Substitutions in a minibinder against a Trinickia violacea Roadblock/LC7 protein

The target is a Roadblock/LC7 domain-containing protein from Trinickia violacea.

Target sequence: MANVDNQSEPLLTLAEYLELSLDEGGLVILARTSEQSFTVYIGDMMDSLGDMRTRGNIAAATALAILEQTSPGWNQIVVGGQTYRFMRTYAQLEEIPATVFTPI

Starting binder sequence: SLKEALEGAREIIEDLEEYLEEYGVDPDLVEEKIDKLEELVEKHPDQGKLIESQVKYITNQKEQGEDLEEIVEQMKNFLEFIDIFVEKNS

Folding the sequences together gives this model.
Amino acid sequence: MANVDNQSEPLLTLAEYLELSLDEGGLVILARTSEQSFTVYIGDMMDSLGDMRTRGNIAAATALAILEQTSPGWNQIVVGGQTYRFMRTYAQLEEIPATVFTPI
Amino acid sequence: SLKEALEGAREIIEDLEEYLEEYGVDPDLVEEKIDKLEELVEKHPDQGKLIESQVKYITNQKEQGEDLEEIVEQMKNFLEFIDIFVEKNS
């Protein structure tokens, strides 16, 4: 499916975290930390999981929508007239499965 | 180095892909390659934390009984990440 300009709140939320991660030189990590929420971490590209910083919590519905609207592997989305390119990969934070978004 | 760890992971996954093309999905081979990825992580403890976390995900999915074809797709996803990461940091 071709990427189109998206006005959805889940992709706007992802774009905001991708912008933050680019400013910090890292990547975005989503992990479900309760039934109702995912925690968002920003990590360093070279040691992303050893020096992660918590950046927020988002509703589980929002995080699940992000995962539904993106794919494992290479992604390109247009949000608010800006193009975001990233790789979506799998990761494990101890016993919690997580999703990693790496800006390209 | 991180590059050496990533290249090692690439070789392991590419070897698996070649075998699967010729002989189809073999549970014992998939487990062998996952074991090799775990050994690789142990050889590069300070420079493979991102690798370690992705390999641990795959290992846990296997231990939880995830479908072998899904496991292979996760390994291919990791291979795509390796290719982009090496290019971006070369």

All structures here are predictions, and the binding outcomes are computed from them rather than measured.

In round 1, the S53I, Y57S, F85I variant is predicted to bind far more weakly than the parent, here the starting design. In the parent's third helix, Ser53 shares a backbone hydrogen bond with target Gln92, and Tyr57 lies against target Tyr90, Ala91 and Pro97. Phe85, in the fourth helix, meets target Met45. The variant has no reliable placement, so the loss cannot be traced to one substitution.

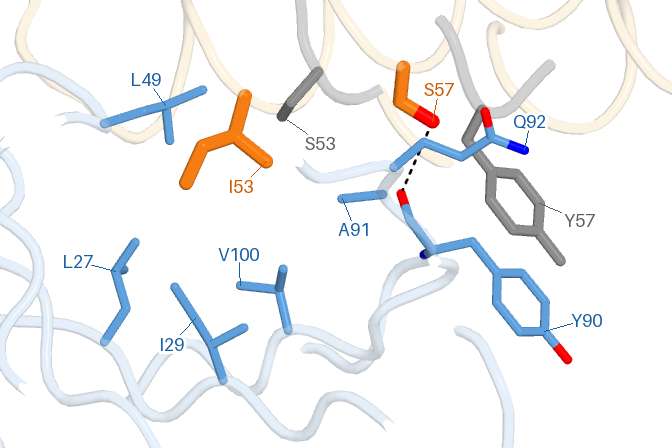
S53I and Y57S near target Tyr90, Ala91 and Gln92, with old side chains gray, new ones orange and target residues blue. Each close-up shows one of several predicted models, with close polar atoms joined by dashes; the discussion ignores those that don't recur across predictions.

In round 2, the modelled interface after S53N, K56L and Q74F is much less stable. The parent's Lys56 rests against target Gln92 and its Gln74 against target Tyr90. Both become hydrophobic while position 53 grows, but no dependable complex emerges to show which change matters.

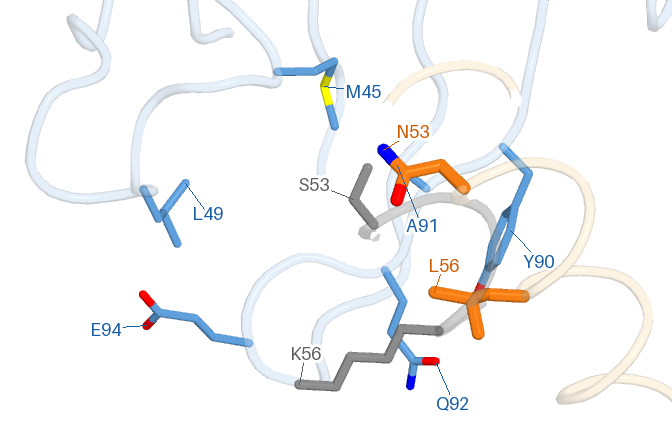
S53N and K56L near target Ala91, Gln92 and Glu94.

In round 3, N77Q leaves the binder with weaker predicted binding. Asn77, in the fourth helix, hydrogen-bonds to the backbone of target Arg88 and contacts target Thr89 and Tyr90. Glutamine only grazes the surface, suggesting that its extra methylene carries the amide out of position.

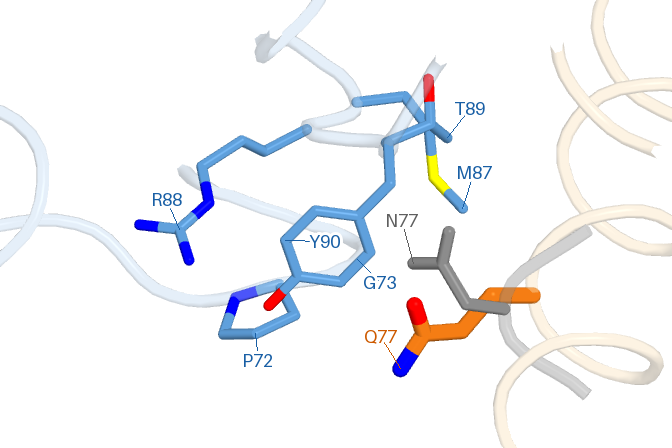
N77Q near target Met87, Arg88, Thr89 and Tyr90.

In round 4, K49E, S53D and F81I bring predicted binding far below the parent's. Two acidic groups enter the third helix, where Lys49 skims target Leu49, and the fourth helix loses a ring that contacts target Thr89. Charge or lost bulk could be responsible, but the variant's position is too uncertain to tell.

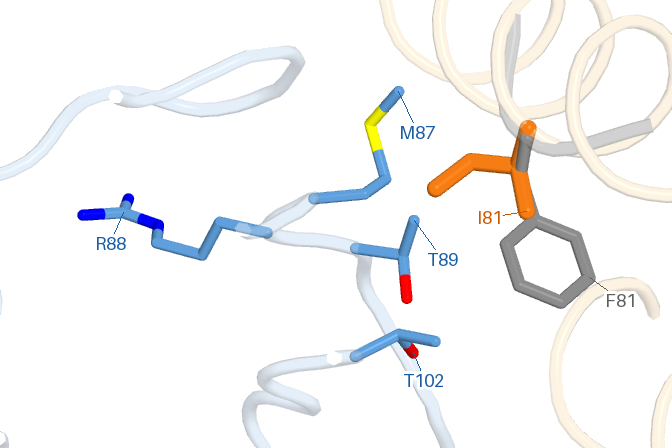
F81I, overlaid on the parent's pose, near target Met87, Thr89 and Thr102.

In round 5, Y57F produces essentially unaltered predicted binding, and the parent is retained. Phenylalanine keeps the contacts with target Tyr90, Ala91 and Pro97, while binder Ile84 picks up target Trp74. The tyrosine hydroxyl appears dispensable.

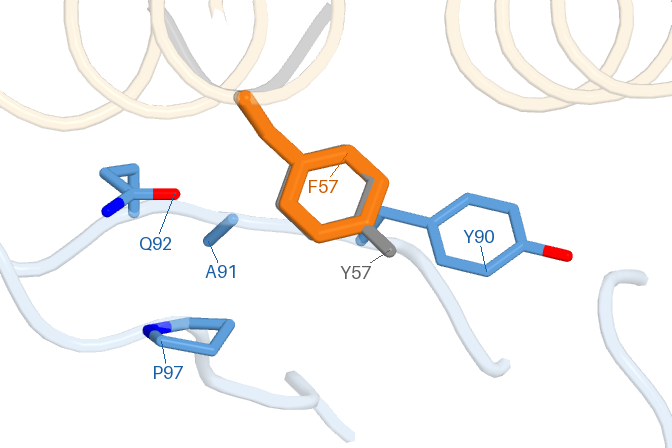
Y57F near target Tyr90, Ala91, Gln92 and Pro97.

In round 6, as a result of L50Y, Y57R and K88Y, computed affinity falls sharply. A charged chain replaces the ring at 57, and tyrosines replace Leu50, which brushes target Met45, and Lys88, which hydrogen-bonds to the backbone of target Pro103. Without a credible complex, these effects cannot be separated.

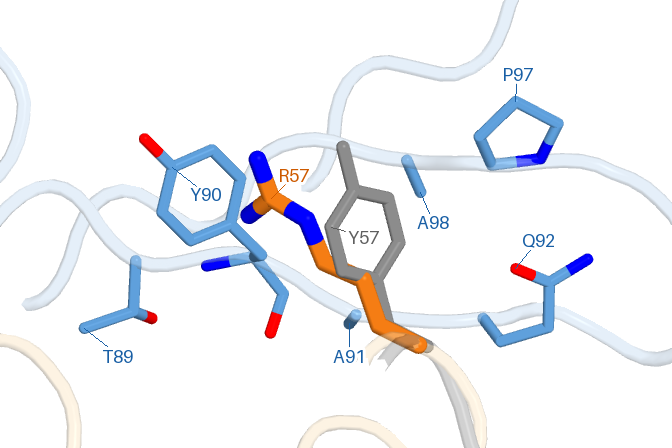
Y57R, overlaid on the parent's pose, near target Tyr90, Ala91 and Pro97.

In round 7, the Q47K variant is predicted to be a much stronger binder and becomes the parent. Gln47, in the third helix, has no consistent partner, whereas lysine lies against Met46 in a target loop. Its long aliphatic stem may suit methionine, and its charge may suit the loop's aspartates. The gain comes even though binder Asn77 loses its hydrogen bond to target Arg88 and its close contacts with target Thr89 and Tyr90.

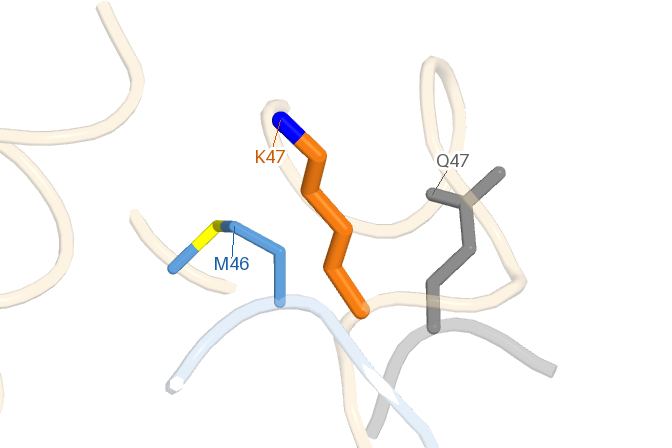
Q47K beside target Met46.

In round 8, the predicted interface after Y57M, N77Y and F85E is far less stable. Two aromatic contacts are removed together, including that of binder Phe85 with target Met45 and Met46, and a bulky ring enters at 77. Glutamate seems a poor partner for methionines, although no trustworthy pose is available to confirm this.

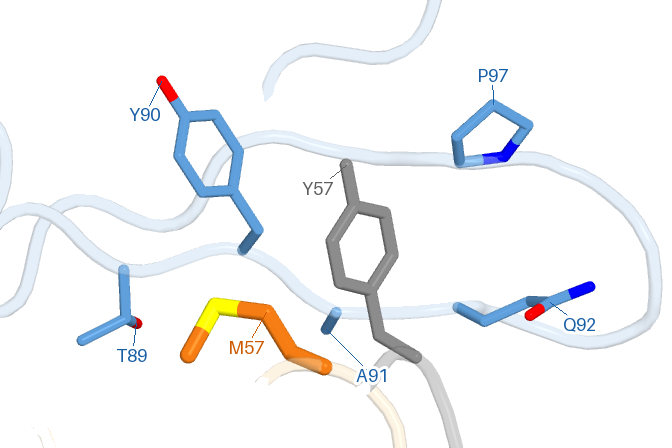
Y57M near target Tyr90, Ala91, Gln92 and Pro97.

In round 9, D46S leaves a weaker binder in the prediction. Binder Asp46 makes only glancing contact with target Met46, and serine makes no steady contact. Binder Lys47 and Phe85 also lose that methionine, so the aspartate may help indirectly by positioning the start of the third helix.

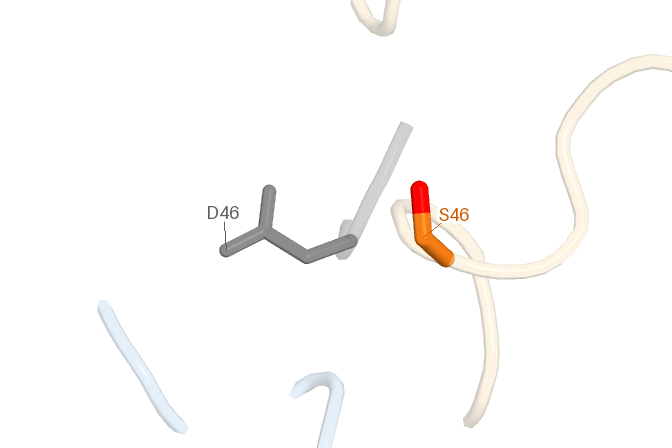
D46S, with the parent overlaid on the variant's pose and no target residue close enough to draw.

In round 10, Y57F, E80K and K88Y send predicted binding steeply down, with no reliable pose. Y57F alone was tolerated in the earlier parent. Suspicion therefore falls on the charge reversal at binder Glu80, near target Met87, or on replacing Lys88, the hydrogen-bond donor to target Pro103.

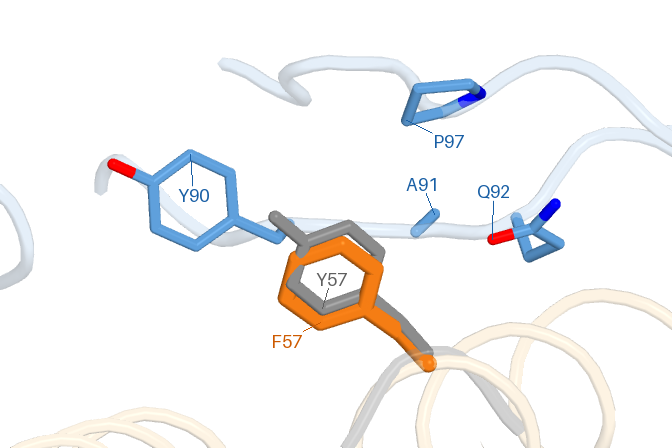
Y57F near target Tyr90, Ala91, Gln92 and Pro97.

In round 11, K56Q produces about the same computed binding, and the parent stays. Glutamine rests against target Gln92 just as lysine does, so this contact seems not to need a positive charge.

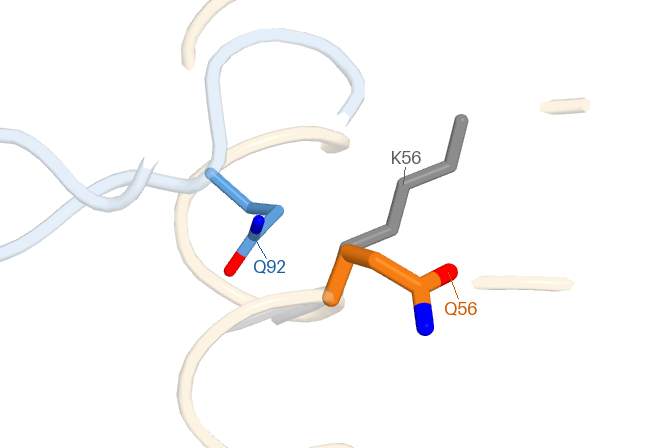
K56Q beside target Gln92.

In round 12, F81I causes predicted affinity to drop greatly. Binder Phe81 now contacts target Met45 and Thr102, whereas isoleucine meets target Thr89 and the binder shifts. New hydrogen bonds form to the backbone of target Tyr90 and Glu94, but binder Lys47, Gln54 and Tyr57 lose target Met46, Ala91 and Pro97, respectively. The shorter, branched side chain apparently cannot hold the arrangement that the ring supports.

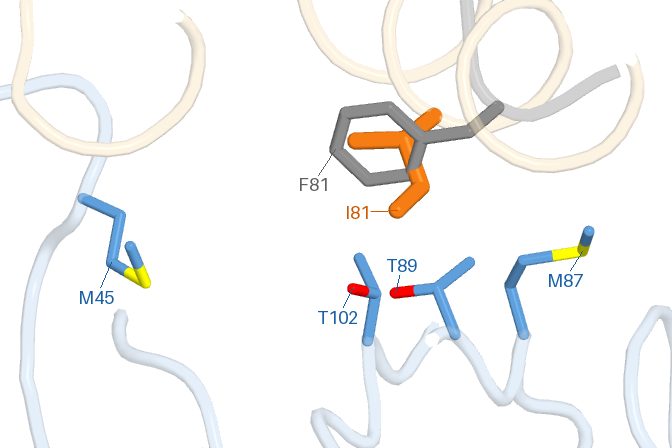
F81I near target Met45, Met87, Thr89 and Thr102.

In round 13, the Q54E variant is expected to bind far more weakly than the parent and has no dependable placement. Gln54, in the third helix, hydrogen-bonds to target Thr89 and contacts target Ala91. Glutamate is nearly the same shape, so the likely cause is the loss of a hydrogen-bond donor or the burial of a negative charge.

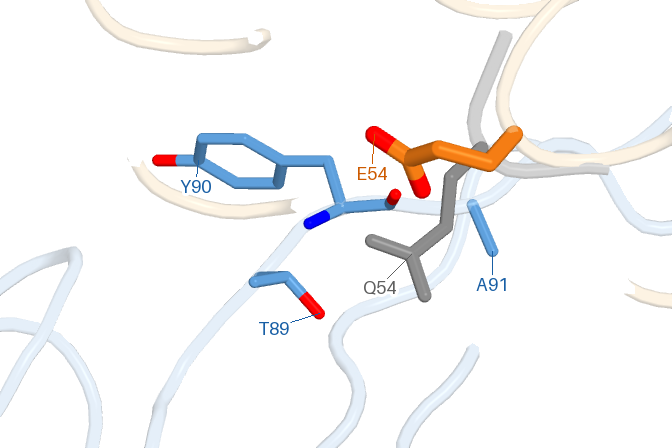
Q54E, overlaid on the parent's pose, near target Thr89, Tyr90 and Ala91.

In round 14, the modelled interface after P27K, I84V and F85Q is much less stable. Position 27, in the second helix, has no steady contact either way. Val84 only skims target Met87, where isoleucine engages both it and target Ile104, and Gln85 gives up target Met45 and Met46. Binder Asn77 regains its hydrogen bond, but Lys47 and Gln54 lose key contacts. Reduced hydrophobic surface on the fourth helix is a plausible cause.

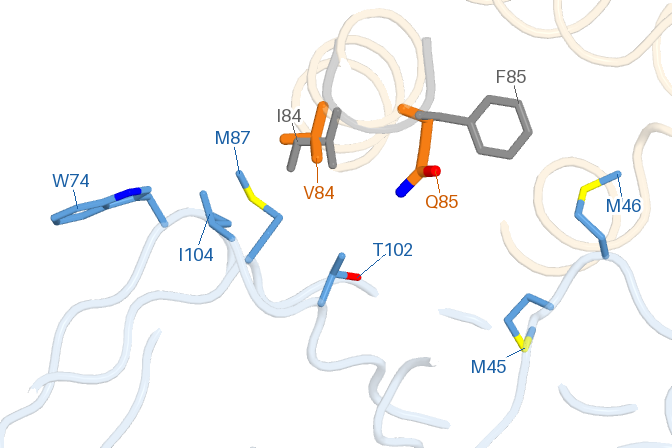
I84V and F85Q near target Met45, Met46, Met87 and Ile104.

In round 15, Y57F, N77Q and F81L leave the binder with far weaker predicted binding. Phe57 loses target Pro97, Gln77 meets target Met87, and Leu81 keeps target Thr102 but not Met45. As with F81I, binder Lys47 leaves target Met46 and Gln54 leaves target Ala91. This resemblance points toward position 81, although N77Q was also unfavorable alone in the earlier parent.

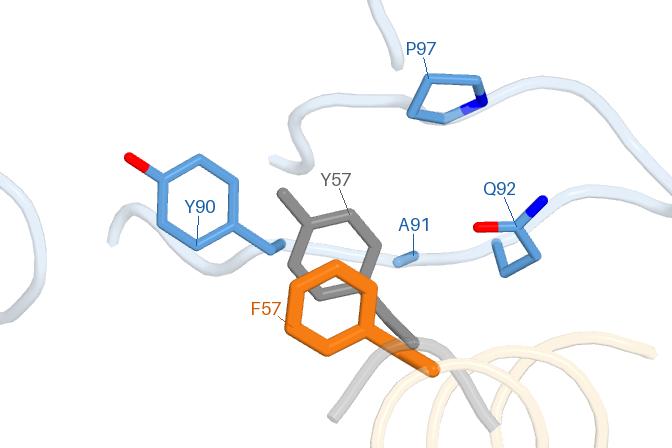
Y57F near target Tyr90, Ala91, Gln92 and Pro97.

In round 16, Y57Q takes computed binding far below the parent's and yields no credible complex. Binder Tyr57 spans target Tyr90, Ala91, Gln92 and Pro97. Since phenylalanine alone was tolerated and glutamine is not, this patch probably needs a broad, flat ring more than a polar tip.

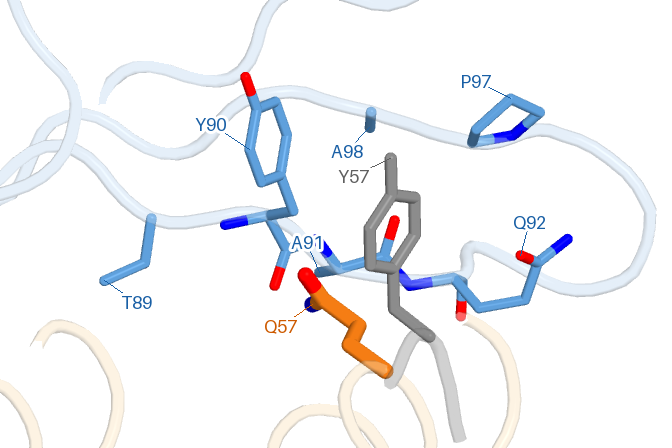
Y57Q, overlaid on the parent's pose, near target Tyr90, Ala91, Gln92 and Pro97.

In round 17, E73D, F81N and I84W produce much weaker predicted binding. Binder Glu73 is peripheral, grazing target Pro72. Asparagine removes the ring at 81, and tryptophan may crowd the site of Ile84 by target Met87 and Ile104, but the pose is too uncertain to apportion the loss.

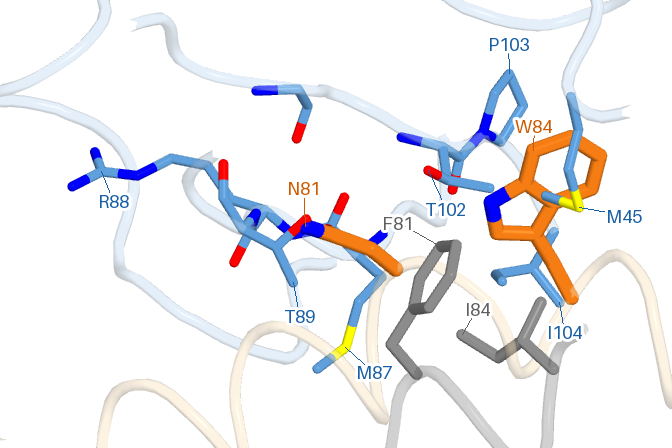
I84W and F81N, overlaid on the parent's pose, near target Met45, Met87, Thr102 and Ile104.

In round 18, as a result of H44N, S53A and K88R, predicted affinity increases, and all three are carried forward. Binder position 44, in a loop, has no steady contact before or after. Ala53 keeps the backbone hydrogen bond with target Gln92, and Arg88 keeps the bond to the backbone of target Pro103. Binder Ile84 gains target Met45 and Thr102, while Phe81 loses the latter. Better seating of the fourth helix may explain the gain, but no single substitution can be credited.

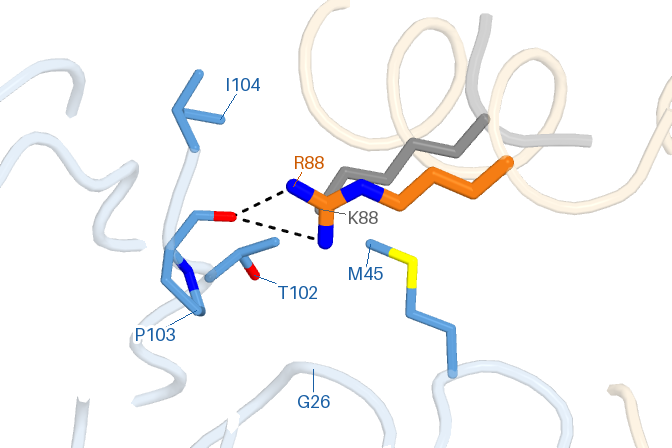
K88R near target Thr102, Pro103 and Ile104.

The best design overall carries H44N, Q47K, S53A and K88R. It has a confidently modelled interface and is predicted to bind far more strongly than the starting design.

Final binder sequence: SLKEALEGAREIIEDLEEYLEEYGVDPDLVEEKIDKLEELVEKNPDKGKLIEAQVKYITNQKEQGEDLEEIVEQMKNFLEFIDIFVERNS

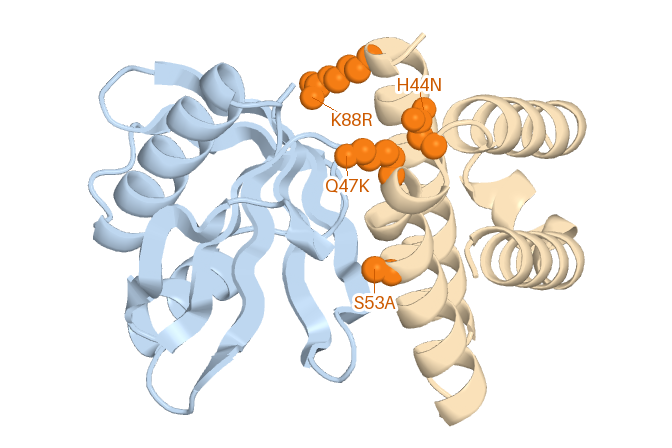
The final complex, with the target pale blue, the binder pale orange and side chains that differ from the start as orange spheres.

The predictions favor a binder whose third and fourth helices cover both the target's Met45–Met46 loop and its Met87–Gln92 stretch. On the third helix, they favor lysine at 47 against target Met46, with aspartate kept at 46, a neutral glutamine at 54 for target Thr89, and an aromatic ring at 57 over target Tyr90, Ala91 and Pro97. Position 53 bonds through its backbone and accommodates serine or alanine, while 56 accepts lysine or glutamine.

On the fourth helix, they favor asparagine at 77 and a hydrophobic cluster of Phe81, Ile84 and Phe85 facing target Met45, Met46, Met87 and Ile104. A long, basic donor at 88 suits the backbone of target Pro103. The evidence at 53, 84, 85 and 88 comes only from combined substitutions and is less certain. The clearest changes to avoid are a negative charge at 54 and loss of the ring at 57 or 81, followed by serine at 46 and glutamine at 77.